Scientist: The target is an RNA polymerase sigma-70 region 4 domain-containing protein from Eubacteriales.

Target sequence: MSNTLNRIRKYRELLADINEIDIRIQELEEDILGISGQGMEERTGKTYKITSSVEQQAEKLIEKKEQLYREQIIKKRELKRIENAITILTEEERDIMQIVHIEHRKYYVVQEKLKLSYQRVKQLEKQAAKKMEKYIY

Starting nanobody, numbered sequentially along the chain: DVQLVESGGGLVQPGGSLRLSCAASESISRIFLMAWYRQGPGEQRELVAVIALSGNAFYADSVKGRFTISRDNAKNMVYLLMSNLRPEDTAVYYCNRLDSGPWGQGTQVTVSS

The two are predicted to dock like this:
Amino acid sequence: MSNTLNRIRKYRELLADINEIDIRIQELEEDILGISGQGMEERTGKTYKITSSVEQQAEKLIEKKEQLYREQIIKKRELKRIENAITILTEEERDIMQIVHIEHRKYYVVQEKLKLSYQRVKQLEKQAAKKMEKYIY
Amino acid sequence: DVQLVESGGGLVQPGGSLRLSCAASESISRIFLMAWYRQGPGEQRELVAVIALSGNAFYADSVKGRFTISRDNAKNMVYLLMSNLRPEDTAVYYCNRLDSGPWGQGTQVTVSS
Repeated sequence: MSNTLNRIRKYRELLADINEIDIRIQELEEDILGISGQGMEERTGKTYKITSSVEQQAEKLIEKKEQLYREQIIKKRELKRIENAITILTEEERDIMQIVHIEHRKYYVVQEKLKLSYQRVKQLEKQAAKKMEKYIY
Repeated sequence: DVQLVESGGGLVQPGGSLRLSCAASESISRIFLMAWYRQGPGEQRELVAVIALSGNAFYADSVKGRFTISRDNAKNMVYLLMSNLRPEDTAVYYCNRLDSGPWGQGTQVTVSS
């Protein structure tokens, strides 16, 4: 299995990771808003101040959120490279990549759809992987 | 095979807008690329827009900036929002996976004054 095909096969995992990071960021934003509300409650009391502990906790959550954004950007770039690379393929080549490597289905599925032998499908797969290599590095 | 039914076409004036809909018979949540194509009178079918499972979209130059493709995987729907329509956009519009037939009946869009 070529490195190119291995990276294509991880497409759905990569997308799931990106969505999971979105969930984690939303949870952090809710936590940060809760801390901000605590600070506002202290300010609306008779003494306006933010304690060092609350300030430090907020800073740590914001830093973690920024780290998640940076991680997500890297994954989104990889996703887009795979998507872009597939658009340059022929219809048959794209069917093979989508059905076998993105959807993780057996070769006989695409063989029946395209009315092609296993050997011919493997030839097209190799040609497709070669075309995609320059866009997936 | 996923069956796809196109709808939302009609007669509009130049500069008008339409939203085309594509209803899938099965879940599209695992279908990597969905696309809209069109075929004008006496012309070959051409690709108009593509949307990946991620939501990333790609457009033909002739429609870039005027058309927006989207997908709602929960509803098994693909959409094409067409704005600032021109007479040359007149065609039968088809929804499909990027890579395959069979083709549905399509939905007619006619742009004329």

All structures here are computed, and each effect on binding reflects a calculated interface score rather than a measurement.

What does R30Y+A52L+S54E do?

Colleague: Predicted binding is greatly reduced, and the model cannot place the nanobody reliably. In the starting design, CDR1's Arg30 lies near the target's similarly charged Arg12. In CDR2, Ala52 rests against the target's Glu83 and Ser54 hydrogen-bonds to it. Added bulk and a negative charge beside Glu83 could both be harmful, but the swaps can't be separated.

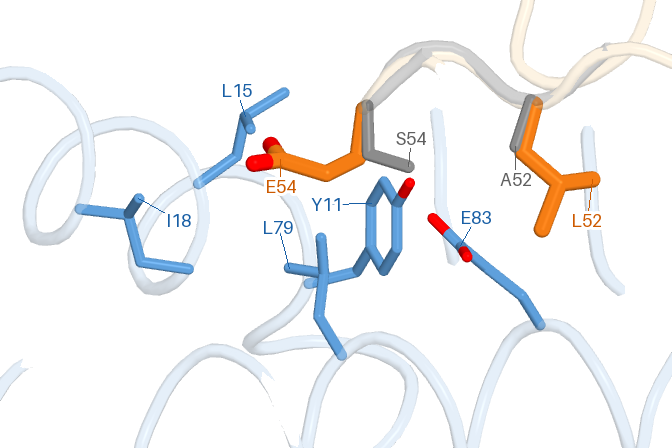
S54E and A52L overlaid on the starting pose near target Tyr11, Leu79 and Glu83, with old side chains gray, new ones orange and target residues blue. Each close-up shows one of several predicted models, with close polar atoms joined by dashes; the text follows the consensus of the predictions, so the two can differ.

Scientist: What about F32L, in CDR1?

Colleague: It is predicted to bind far more tightly and becomes the baseline. Phe32 lies against the target's Tyr11, Glu83, Ile86, Gln98 and Ile102. Leucine keeps the hydrophobic partners, Tyr11, Ile86 and Ile102, and its backbone now hydrogen-bonds to Gln98. The nanobody's Arg30 also gains a backbone bond to Gln98 and settles against target Arg12. The smaller side chain may let the loop sit closer.

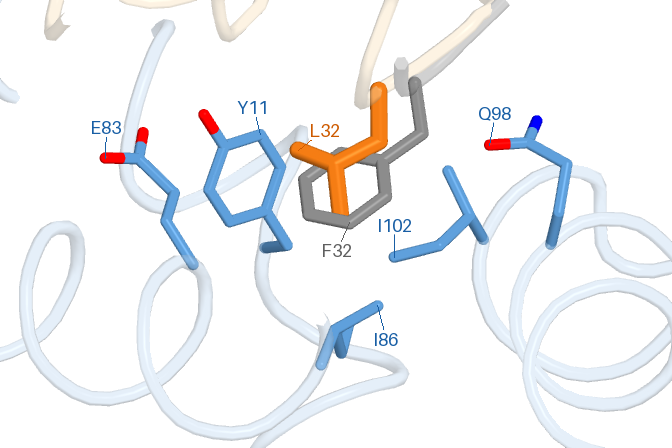
F32L among target Tyr11, Glu83, Ile86, Gln98 and Ile102.

Scientist: And serines, with R30S+A52S+N56S?

Colleague: The modelled interaction gets much weaker. Ser30 keeps the backbone bond to target Gln98 but leaves Arg12. Ser52 and Ser56 both hydrogen-bond to target Glu83, yet Asn56's packing there is gone, and the nanobody's Leu33 and Phe58 lose their hold on Ile86 and Glu83, respectively. Thinner packing may outweigh the added hydrogen bond.

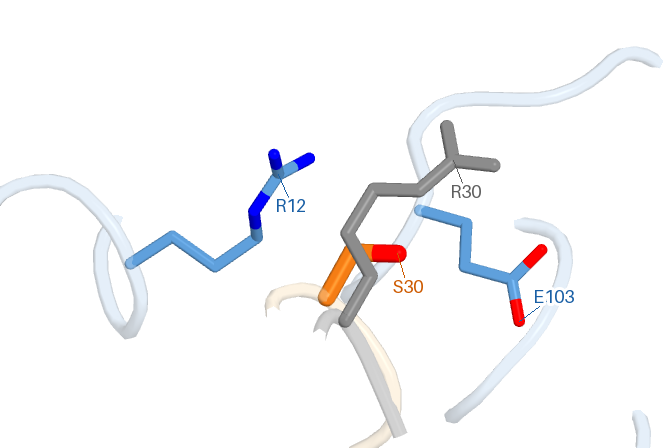
R30S beside target Arg12 and Glu103.

Scientist: How does A52S fare alone?

Colleague: Predicted binding is reduced. Serine keeps alanine's contact with target Glu83 and adds a hydrogen bond, but its neighbours pay: Leu32 slips off target Ile102, Leu33 off Ile86, and Asn56 no longer packs against Glu83. Even a hydroxyl seems enough to disturb the fit.

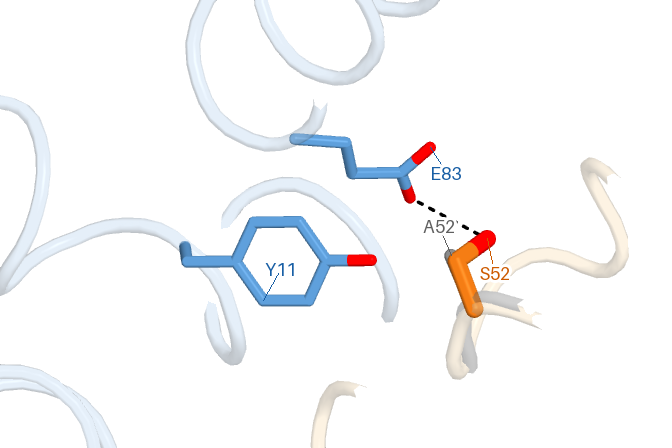
A52S next to target Tyr11 and Glu83.

Scientist: What happens with L32D+A52L+F58N?

Colleague: That design is far inferior by the score, with no dependable docking arrangement. Aspartate would put a charge into the target's hydrophobic patch, where Leu32 sits. Beside target Glu83, the nanobody also gains bulk at 52 and loses its ring at 58. Any of these could contribute.

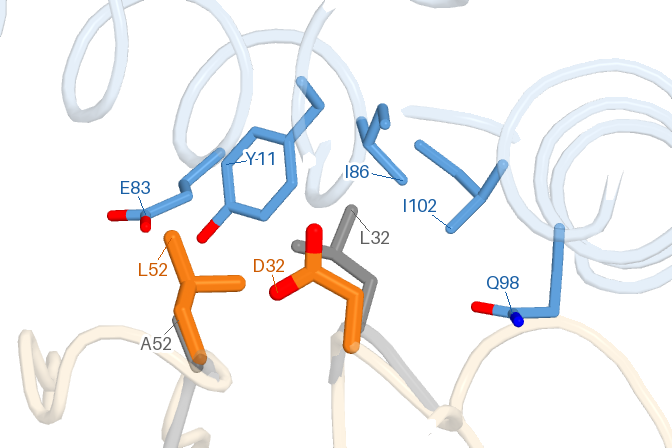
L32D and A52L superimposed on the baseline pose, with target Tyr11, Glu83, Ile86 and Ile102.

Scientist: How about L32F+N56K+F58W?

Colleague: It is predicted to bind much worse. With phenylalanine back at 32, the backbone bonds from nanobody positions 30 and 32 to target Gln98 vanish, which fits the earlier F32L result. Lys56 touches target Glu83 but loses asparagine's hydrogen bond and forms no salt bridge. Trp58 extends to target Thr87, though that doesn't rescue the combination.

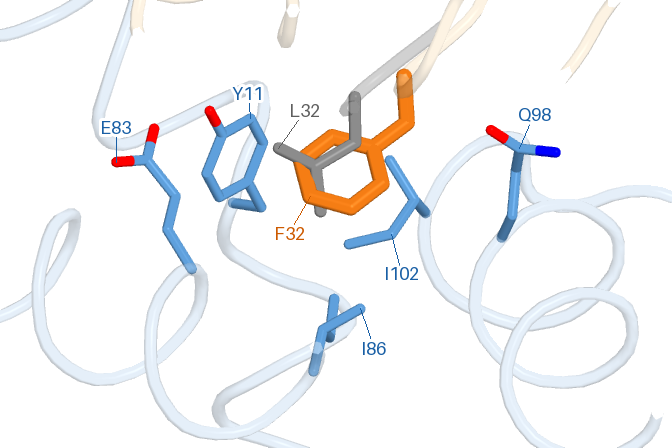
L32F facing target Tyr11, Ile86, Gln98 and Ile102.

Scientist: What does S54E do by itself?

Colleague: Predicted binding drops sharply, and the nanobody has no trustworthy placement. Ser54 can donate a hydrogen bond to the target's Glu83, whereas glutamate brings a longer side chain with the same charge as that partner. Repulsion and crowding are the likely causes.

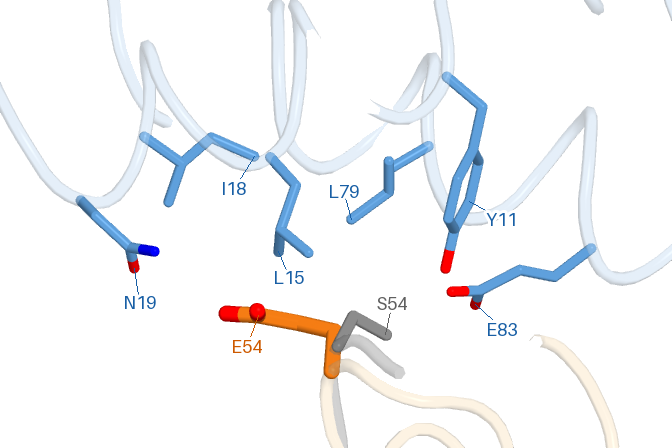
S54E near target Tyr11, Leu15, Leu79 and Glu83.

Scientist: And L32Y+L33I+F58R?

Colleague: The modelled interaction is far weaker, and the complex is too uncertain to read new contacts. In the baseline, Leu32 and Leu33 share target Ile86, and Phe58 leans on Glu83. Tyrosine may crowd position 32, as phenylalanine seems to, but the altered branching at 33 or the charge at 58 could matter too.

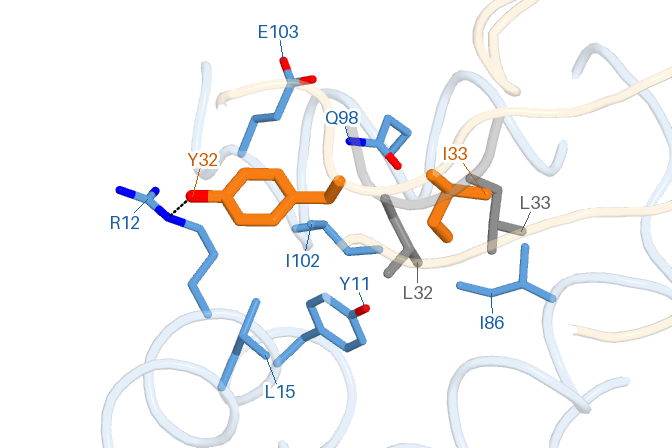
L32Y and L33I with target Tyr11, Ile86, Gln98 and Ile102.

Scientist: What comes of R30N+L32I+A52S?

Colleague: This design is inferior by the score. Asn30 and Ile32 keep their predecessors' contacts, including the backbone bonds to target Gln98. Ser52 again hydrogen-bonds to target Glu83, while the nanobody's Asn56 and Phe58 stop packing against it. A52S alone also lowers predicted binding, so this says little against asparagine or isoleucine.

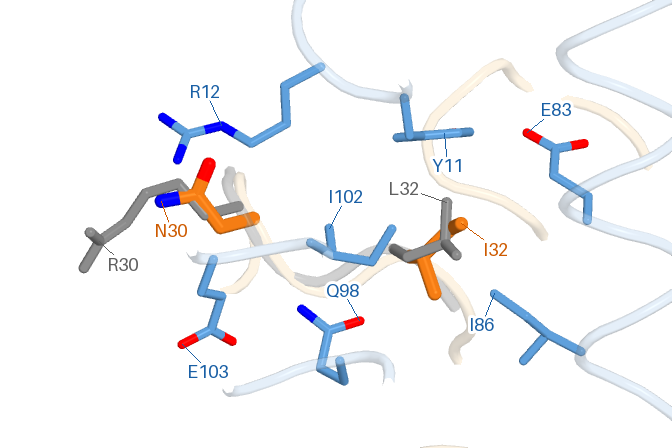
L32I and R30N near target Tyr11, Arg12, Ile86 and Gln98.

Scientist: What about R30S+L33F+L98F?

Colleague: Predicted binding is improved, and this becomes the baseline. Leu33 reaches only target Ile86, whereas Phe33 spans Glu83, Ile86 and Thr87. In CDR3, Phe98 keeps leucine's packing and backbone bond with target Arg94 and adds Thr87. Ser30 retains its backbone bond to target Gln98 while removing a positive charge near Arg12. Although the nanobody's Phe58 leaves Glu83, broader coverage by the new rings plausibly helps. No swap can be credited individually.

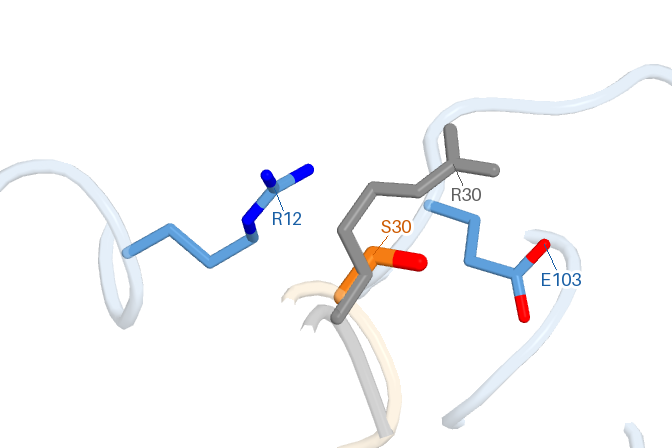
R30S with target Arg12 and Glu103.

Scientist: How does A52V+N56Q+S100D compare?

Colleague: It is predicted to bind far more weakly, and the model settles on no clear pose. The nanobody's Ser100 hydrogen-bonds to target Asp95, so aspartate there would set acid against acid. Valine and glutamine also enlarge side chains that touch target Glu83. Repulsion, crowding or both may be responsible.

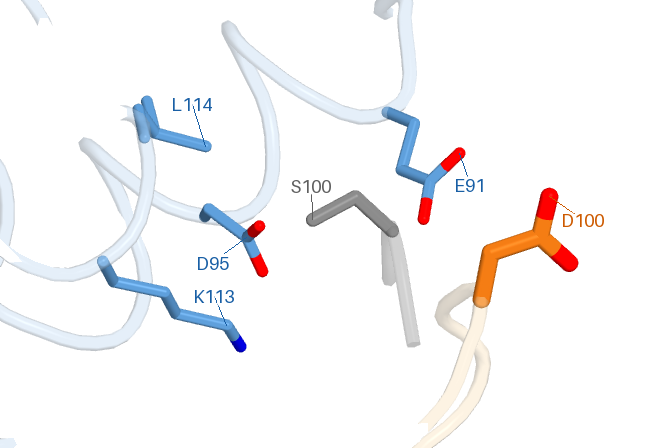
S100D near target Glu91, Asp95, Lys113 and Leu114.

Scientist: And A52L+L53V+F98S?

Colleague: Predicted binding falls steeply, with no credible complex to inspect. Serine removes the CDR3 ring that covers target Thr87 and Arg94, valine shortens the CDR2 side chain touching target Tyr11, and leucine again adds bulk beside Glu83. The blame can't be divided among them.

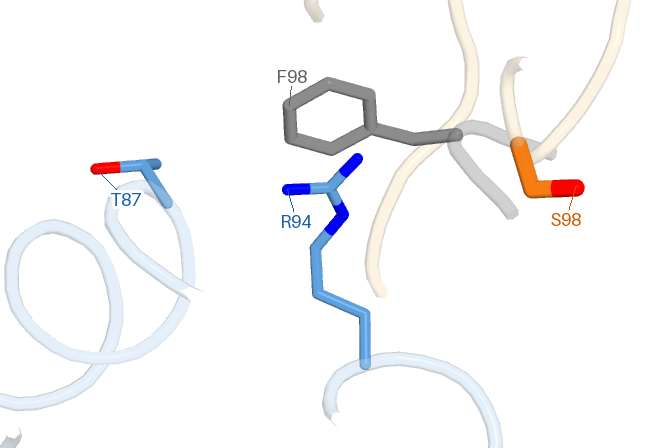
F98S placed on the baseline pose beside target Thr87 and Arg94.

Scientist: What does A52I+L53F+G101Q give?

Colleague: A design far inferior by the score, again without a reliable placement. The nanobody's Ala52 and Leu53 rest on target Glu83 and Tyr11, while Gly101 only grazes Lys113. Every design so far with a larger hydrophobic residue at 52 loses a dependable pose. That suggests a tight space, though other swaps always come along.

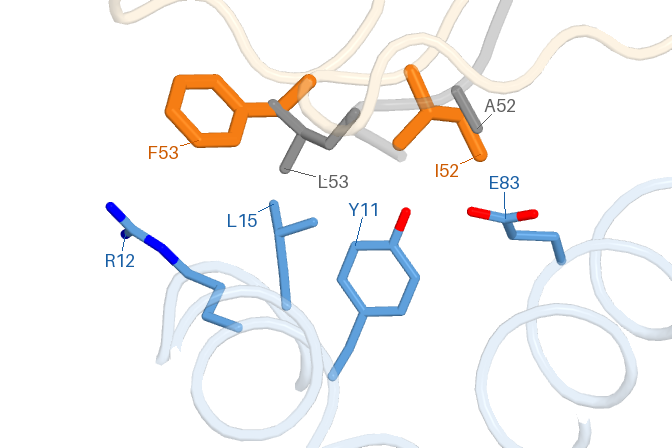
A52I and L53F near target Tyr11, Arg12, Leu15 and Glu83.

Scientist: How about S29L+L53I+S100K?

Colleague: The modelled interaction gets weaker. Nanobody position 29 has no lasting contact either way. Ile53 only brushes target Tyr11 and Leu15, and Lys100 trades serine's hydrogen bond to target Asp95 for contact with Glu91, without a salt bridge. CDR1 also loses its backbone bonds to target Gln98, and Leu32 leaves Tyr11. Those losses may outweigh Phe58's new contacts with target Glu83 and Asn84.

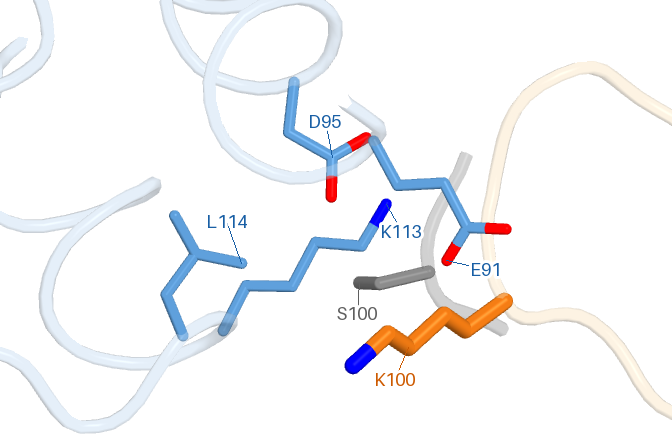
S100K beside target Glu91, Asp95 and Lys113.

Scientist: What happens with L32K?

Colleague: It is predicted to bind much more weakly, and its position on the target becomes uncertain. Leu32 nestles among the target's Tyr11, Ile86 and Ile102. Lysine would have to shed water from its charged tip to fit there, which is probably too costly.

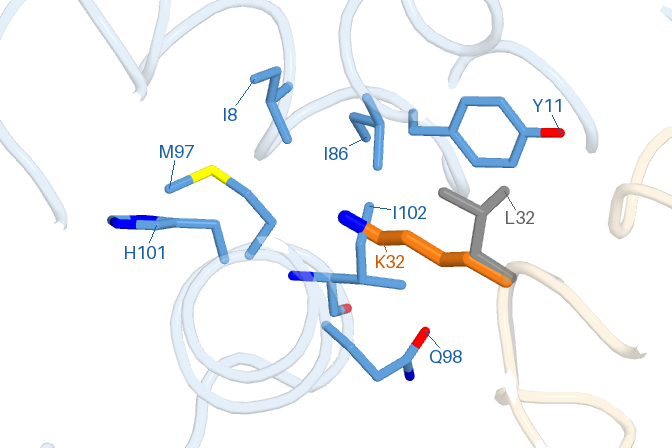
L32K overlaid on the baseline pose among target Tyr11, Ile86, Met97 and Ile102.

Scientist: And F98D?

Colleague: Predicted binding is greatly reduced. Aspartate forms a salt bridge with target Arg94, but gives up phenylalanine's packing on Thr87 and Arg94 and the backbone bond. It also sits near the target's negative Asp95, and the nanobody's Asp99 loses its salt bridge to target Lys113. The new charge pair apparently can't replace the ring's close fit.

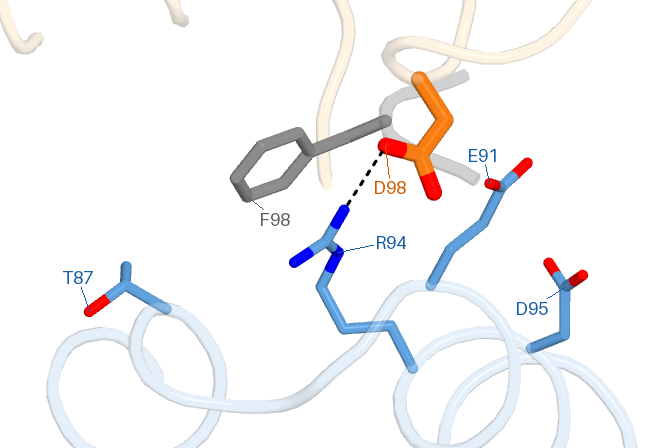
F98D with target Thr87, Glu91, Arg94 and Asp95.

Scientist: What does S29K do?

Colleague: Predicted binding is essentially unchanged, so the baseline keeps serine. Neither residue makes steady contact with the target from this CDR1 position, which likely explains the tolerance. The nanobody's Ser54 loses a backbone bond to target Tyr11, with no evident cost.

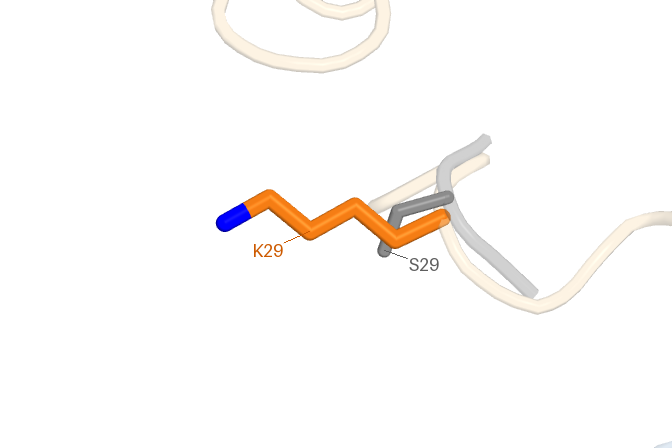
S29K, with no target residue near enough to draw.

Scientist: What about I31Y+L32M+D99H?

Colleague: It is predicted to bind worse. Tyr31, like isoleucine, only skims target Gln98 and Glu103. Met32 keeps leucine's contacts and adds target Ile82 and Glu83. His99 removes the charge conflict with target Asp95 and hydrogen-bonds to both Asp95 and Lys113, but gives up the salt bridge to Lys113. That loss may matter, though the contacts don't clearly explain the decline.

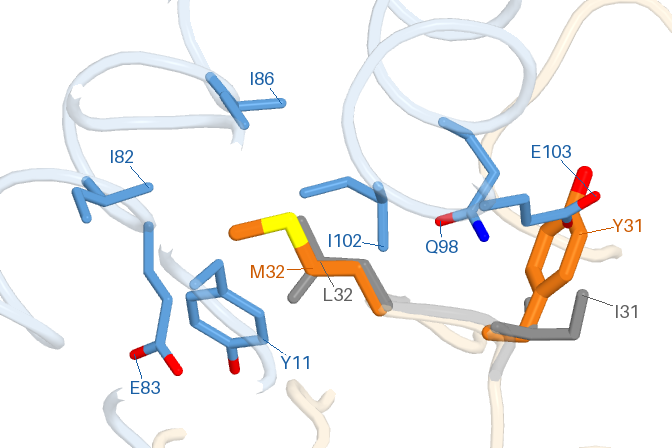
L32M and I31Y near target Tyr11, Ile82, Ile86, Gln98 and Glu103.

Scientist: Which design comes out best overall?

Colleague: The one carrying R30S+F32L+L33F+L98F. It is predicted to bind far better than the starting nanobody, with a confidently modelled interface.

Its sequence: DVQLVESGGGLVQPGGSLRLSCAASESISSILFMAWYRQGPGEQRELVAVIALSGNAFYADSVKGRFTISRDNAKNMVYLLMSNLRPEDTAVYYCNRFDSGPWGQGTQVTVSS

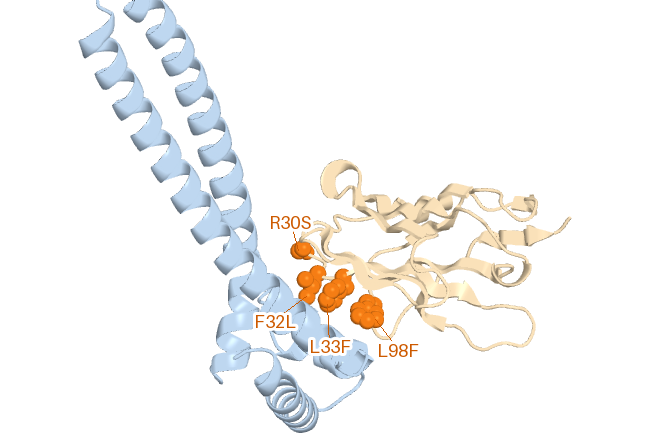
The final complex, with the target pale blue, the nanobody pale orange and side chains changed from the start shown as orange spheres.

Scientist: So what does this target want from a binder?

Colleague: The predictions favor a snug hydrophobic fit on its helices. The clearest case is leucine at nanobody position 32, against target Tyr11, Ile86 and Ile102, with backbone bonds from positions 30 and 32 to Gln98. Phenylalanines at 33 and 98, covering the target's Glu83, Ile86, Thr87 and Arg94, are favored as a set with Ser30.

Around target Glu83, they favor keeping the small Ala52 and the neutral hydrogen-bond donors Ser54 and Asn56, with Leu53 on nearby Tyr11. In CDR3, the best design retains Asp99 paired with target Lys113 and Ser100 bonded to Asp95, although neither is tested alone.

They argue against phenylalanine or lysine at nanobody position 32, acids at 54 or 98, serine at 52 and probably anything bulkier there. Above all, they disfavor gaining a hydrogen bond or salt bridge at the expense of the packing around it.